Mutating a minibinder against bacterioferritin

The target is bacterioferritin, an iron-storage protein, from Eubacteriales: MKGNPKLIETLNALLADELAAINQYIVHAEMCEDWGYAKLHDSFQQRSIQEMKHAEMLIGRILFLGGKPIVTELNNINIGSEVPKQLEFDLAAEEGAIKAYNDAIALAGEVGDNATRDILVQILNDEDRHMDELEELLDQIEQMTLPIFLTTQVG

The starting binder has 63 residues: QSAPKAMLRLAQAMVRRLERRIRRNDENNEDDQMLLRFFQRQADIWRPVVDRDDDDDDDDDDQ

The predicted pose of the binder on its target:
């Protein structure tokens, strides 16, 4: 199928965001594992795996629309040297993703591609959940302090 | 726009860590296998880009 060129360009921009998120989240996961925070490791790793599933959905849709997936362009990756900064960077990535997916959903509707719109809404719902999870962790740090929070993250 | 060398190093480091983890884990590790395949593909993507960048000055020898 020959899809709308602007929509295909937008899907590739989202793919670049997803590829950046995969790498950012997995680096944070492995840093936490090295520090012995097994629960944080699991949380970051599972989020990265879900971003990999999002990338697969985007690739599949781009191919269906007759576009070429671009996998060698990534947006910036921000690595936190400490847990609170890691969570802040990941929260910022989720906030950016939510905005980008909302803009893409509007474009998909505008060009009359409701099947793409539905795919993007499914991904957006996952990003909302990721944001809620990250906000909860940051709230816990503020309420109990970082040292106490970290004791709850040891495996 | 990211530094290709950094991306290749990350992918290669993750492959090594995941291979070690898979060998040491007696339980089902489907997530680790998925991550391993992903970072193997990332290394395959970035390796040619890094090789081209490292040889850019030498590639001007095409006469």

The site is mostly helical. The target offers nonpolar side chains at Leu19, Ile22, Ile26, Val27, Ile49 and Met52, polar ones at Asn23, Gln45 and Gln46, and acidic ones at Glu30, Glu33, Asp34 and Glu56. A target loop adds Val71, Thr72 and Leu74.

All structures and outcomes here are computed predictions, untested by experiment. The starting binder, which cannot be placed reliably on the target, is the first running best.

What does F38M do in the binder's second helix? It is predicted to bind worse. A flexible thioether replaces an aromatic ring, but neither design has a dependable pose, so contacts cannot explain the result.

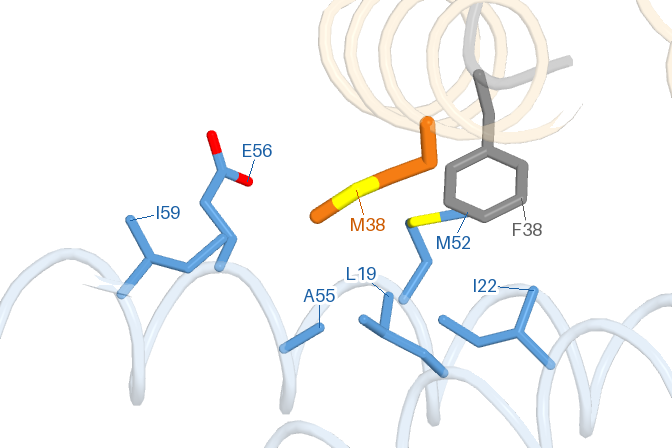
F38M, with the old side chain gray, the new one orange, and target residues including Leu19, Ile22 and Met52 blue. Each close-up shows one of several predicted models, with close polar atoms joined by dashes; the description keeps to bonds found in a majority of the models.

How does F39K, one position along, fare? Predicted affinity falls. Trading a nonpolar ring for a charge may remove useful surface, though the binder's placement remains uncertain.

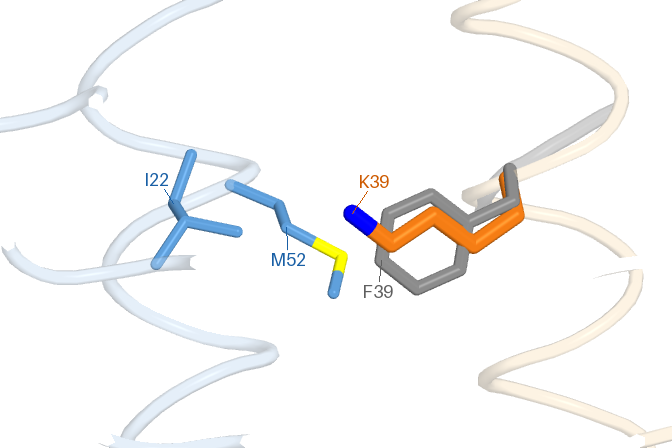
F39K near target Ile22 and Met52, with the old binder laid onto the new pose.

What about F38W? Predicted affinity rises sharply, and this design becomes the running best. The binder now adopts a defined pose, with Trp38 against target Leu19, Ile22 and Met52. The broad indole probably covers this hydrophobic patch more fully than phenylalanine or methionine can.

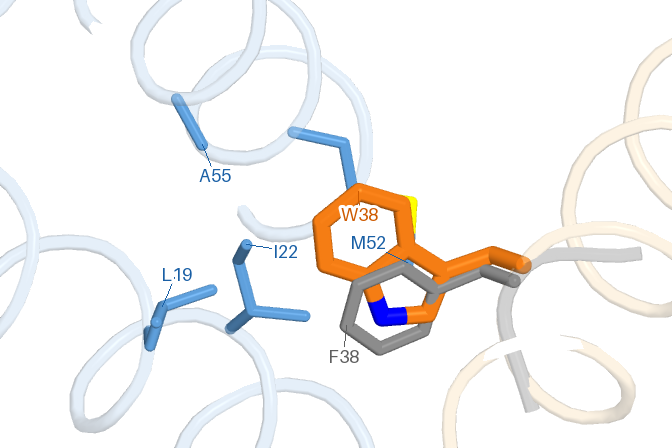
F38W with target Leu19, Ile22, Met52 and Ala55.

What follows from M14V in the first helix? It is expected to hurt badly. Binder Met14 lies against target Ile26 and Glu30, whereas the valine design has no reliable pose. Valine may be too short to reach that surface.

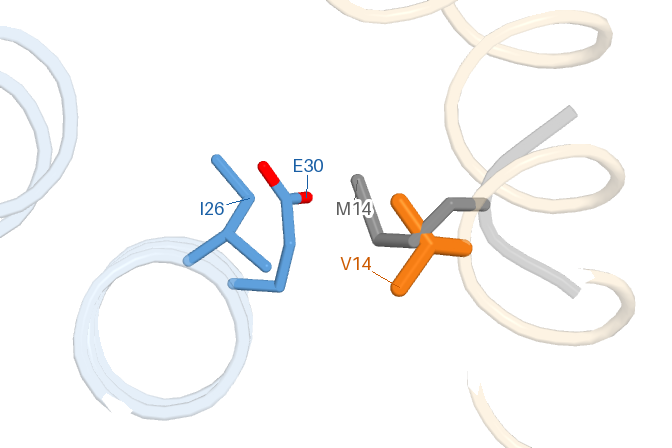
M14V with target Ile26 and Glu30.

How does the second helix respond to I45P? The predicted effect is strongly negative. Binder Ile45 rests on target Val71, and with proline the pose becomes uncertain. Proline lacks a backbone amide hydrogen and likely distorts the helix.

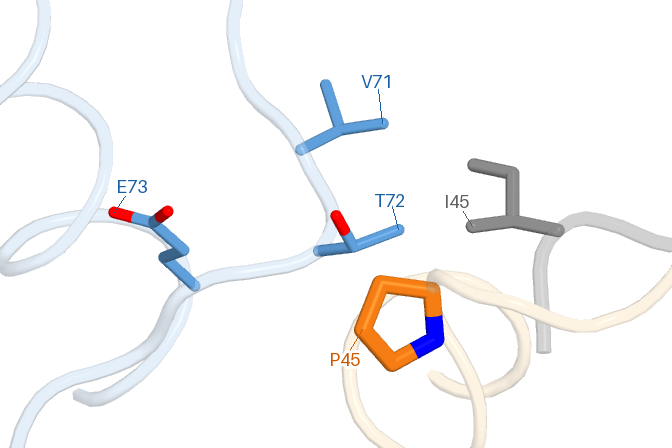
I45P near target Val71, Thr72 and Glu73, with the variant laid onto the earlier pose.

What does M7Q+M14I do in the first helix? This design is predicted to bind far better and becomes the running best. Binder Met7 touches target Leu74 and Ile77, while Gln7 instead hydrogen-bonds to target Asn23, a natural pairing of amides. Binder Ile14 keeps methionine's contact with target Ile26 but drops Glu30. Elsewhere, binder Arg24 gains a salt bridge to target Glu33. Because the mutations arrive together, neither can be credited alone.

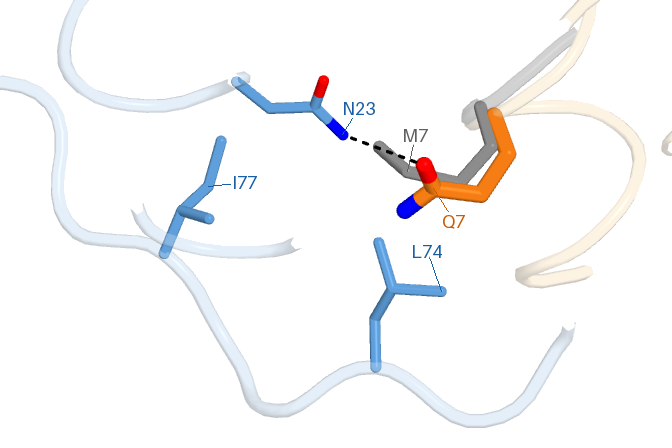
M7Q with target Asn23, Leu74 and Ile77.

How does I45R compare? It is inferior by the score. Binder Arg45 retains the contact with target Val71 and adds Thr72, so lost contacts are not the explanation. A compact nonpolar side chain may suit the target's valine better than a long, charged one.

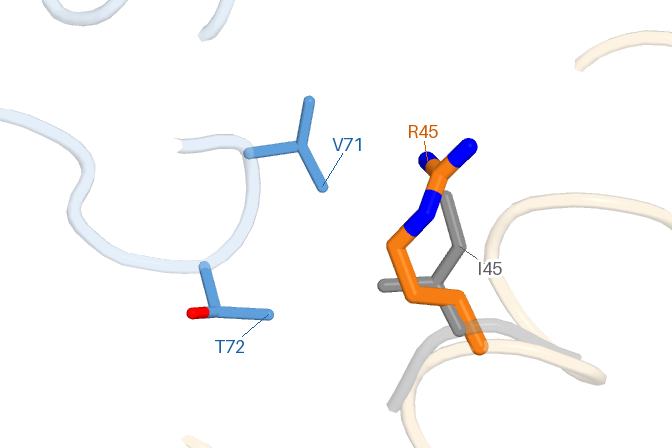
I45R with target Val71 and Thr72.

Does D44A matter? Predicted affinity stays about level, and the mutation is not kept. Neither aspartate nor alanine at this second-helix position makes lasting contact with the target.

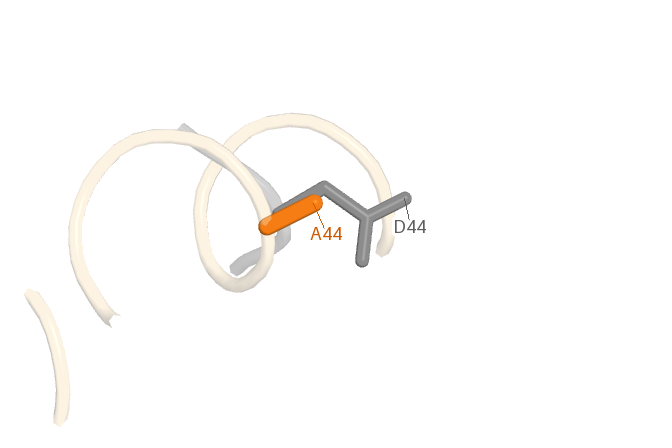
D44A, with no target residue close enough to draw.

What comes of W38E+V49T, both in the second helix? The design is predicted to bind far worse. Beforehand, binder Trp38 covers target Leu19, Ile22 and Met52, and binder Val49 only grazes target Thr72. Afterward, no dependable pose remains. Putting a carboxylate on the hydrophobic patch is the likelier cause, although the mutations are not tested separately.

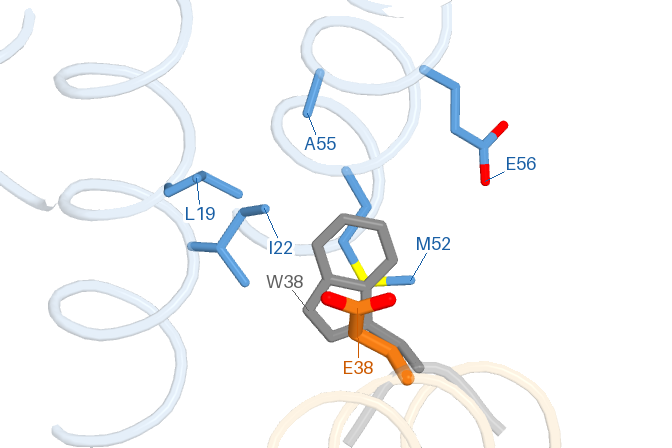
W38E with target Leu19, Ile22, Met52, Ala55 and Glu56.

What is the effect of F39Y? The prediction is essentially unchanged, so phenylalanine stays. Binder Phe39 contacts target Ile26 and Met52. Tyrosine keeps Ile26, gives up Met52 and hydrogen-bonds to target Asn23, an exchange that seems to balance out.

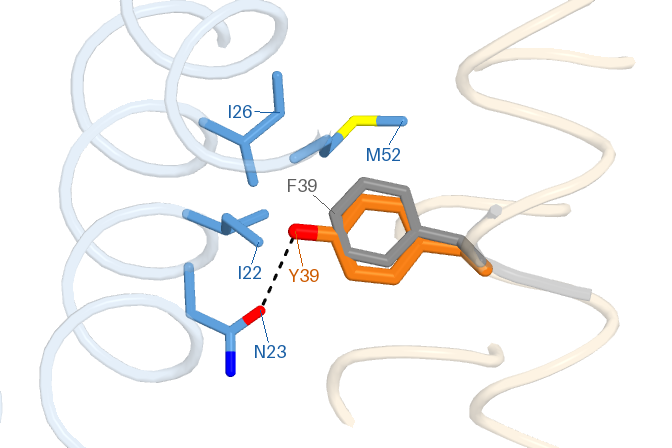
F39Y with target Ile22, Asn23, Ile26 and Met52.

And F39K on the present running best? Predicted affinity falls steeply. The ring lying against target Ile26 and Met52 is gone, and the binder no longer settles in a clear position. Burying lysine's charge there is probably costly, whereas tyrosine preserves the aromatic surface.

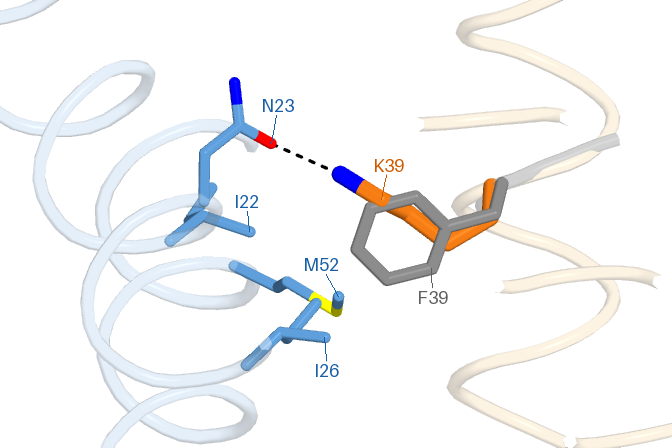
F39K with target Ile22, Asn23, Ile26 and Met52.

What happens with L35V in the second helix? It is expected to help, and the design becomes the running best. Binder Leu35 touches target Ile26, Gln45, Ile49 and Met52, and valine keeps all but Met52. Binder Asp32 gains a hydrogen bond to target Gln45, while binder Phe39 trades target Met52 for Ile22. Binder Arg21 loses its hydrogen bond to target Gln45, and binder Arg24 its salt bridge to target Glu33. With contacts both gained and lost, one plausible reading is that the smaller side chain lets the helix seat more comfortably.

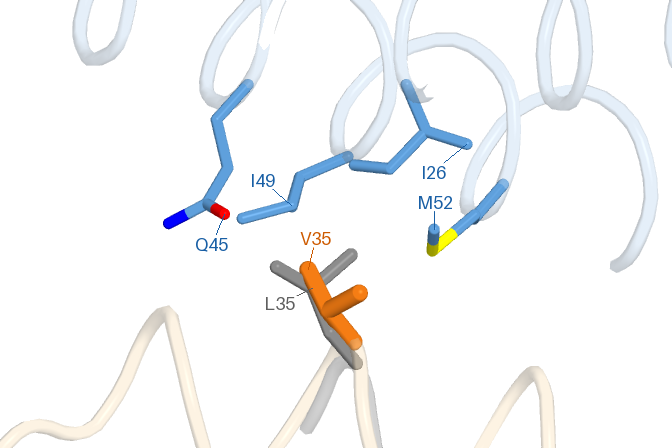
L35V with target Ile26, Gln45, Ile49 and Met52.

Where does D31V+W38A lead? It is far inferior by the score. In the running best, Asp31 of the second helix hydrogen-bonds to target Gln46 and touches Ile49, while binder Trp38 covers the hydrophobic patch. The mutated binder cannot be placed reliably. Valine cannot make that hydrogen bond and alanine lacks the indole's bulk, so either loss could contribute.

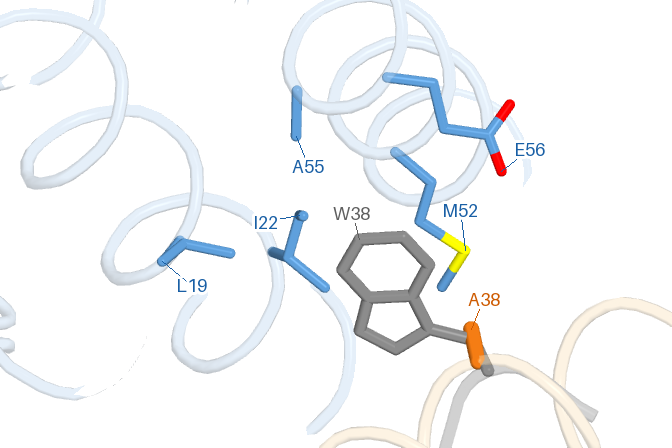
W38A near target Leu19, Ile22 and Met52, with the variant laid onto the earlier pose.

How does F39Y behave with binder Val35 in place? The predicted effect is again neutral, and Phe39 is retained. Phenylalanine now contacts target Ile22 and Ile26, while tyrosine keeps Ile26 and swaps Ile22 for a hydrogen bond to target Asn23. That bond may only just repay the lost packing and the cost of taking a hydroxyl out of water.

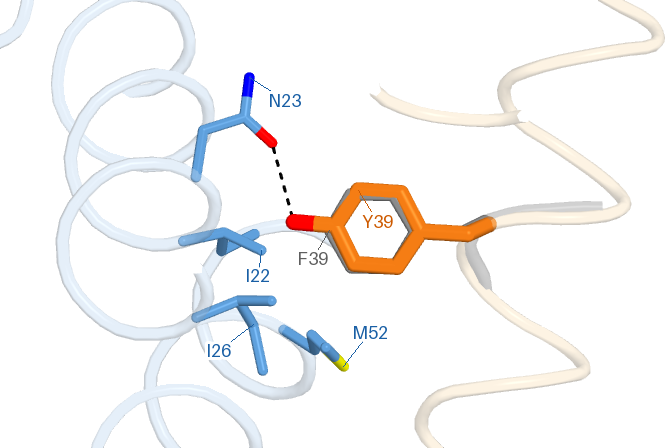
F39Y with target Ile22, Asn23, Ile26 and Met52.

What does Q1P do at the binder's N-terminus? The design is predicted to bind about equally well, and the running best stands. This loop position has no persistent target contact as either glutamine or proline.

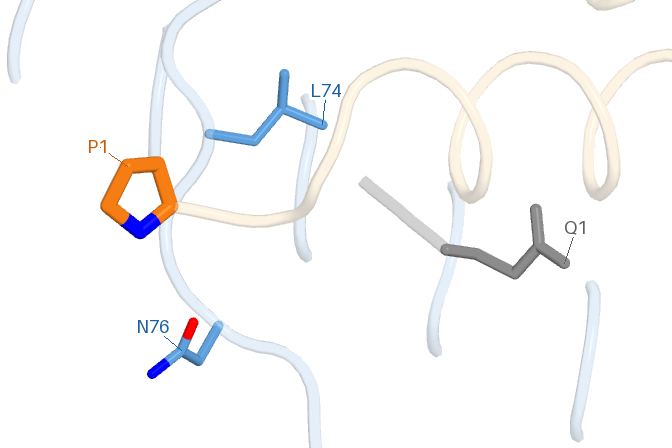
Q1P near target Leu74 and Asn76, with the old binder laid onto the new pose.

How does M34I in the second helix turn out? It is expected neither to help nor to hurt, and is not carried forward. Both side chains lean on target Ile49, suggesting that either nonpolar shape serves.

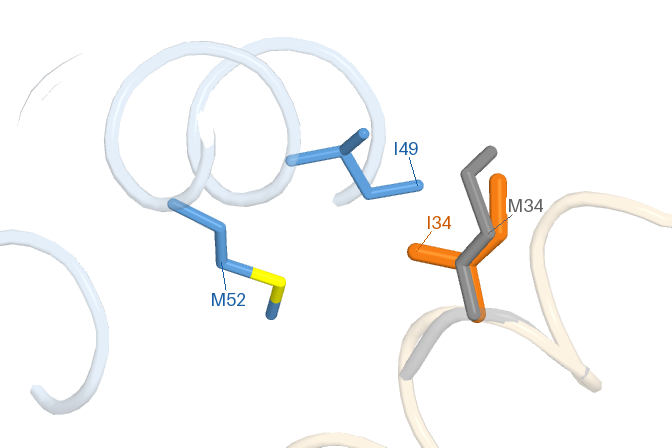
M34I with target Ile49 and Met52.

The best design overall carries M7Q+M14I+L35V+F38W, has a confidently modelled interface and is predicted to bind far better than the start: QSAPKAQLRLAQAIVRRLERRIRRNDENNEDDQMVLRWFQRQADIWRPVVDRDDDDDDDDDDQ

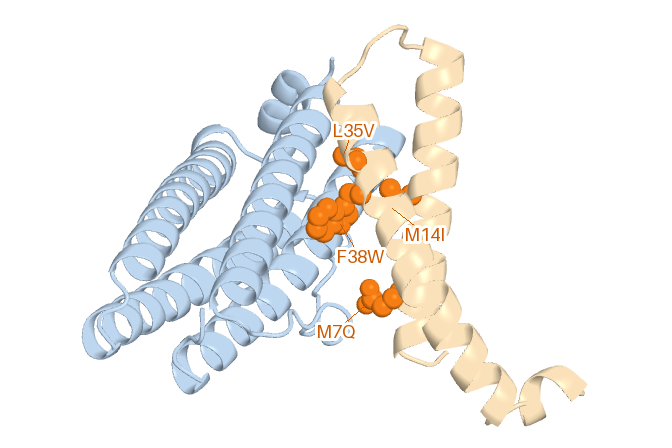
The final complex, with the target pale blue, the binder pale orange and side chains that differ from the start as orange spheres.

What does this target want from a binder? The predictions favor a closely fitted hydrophobic center. That means a large aromatic, Trp38, on target Leu19, Ile22 and Met52, and phenylalanine or tyrosine at binder position 39 against target Ile26. They prefer valine to leucine at binder position 35 and accept methionine or isoleucine at 34. Binder Ile14 on target Ile26 is favored jointly with binder Gln7 bonding to target Asn23. Binder Leu10 adds contact with target Asn23 and Val27, while binder Ile45 and Trp46 cover the target loop.

Polar partners surround this center in the final model. Binder Asp31 and Asp32 hydrogen-bond to target Gln46 and Gln45, respectively. Salt bridges join binder Arg17 to target Glu30 and Asp34, binder Arg21 to target Glu30 and Glu33, and binder Arg41 to target Glu56, although no design isolates their value.

The predictions argue against smaller side chains at binder position 38, charge at 38, 39 or 45, valine at 14, and proline at 45 within the helix. Mutations at positions 1 and 44, which have no steady partner on the target, offer no predicted gain.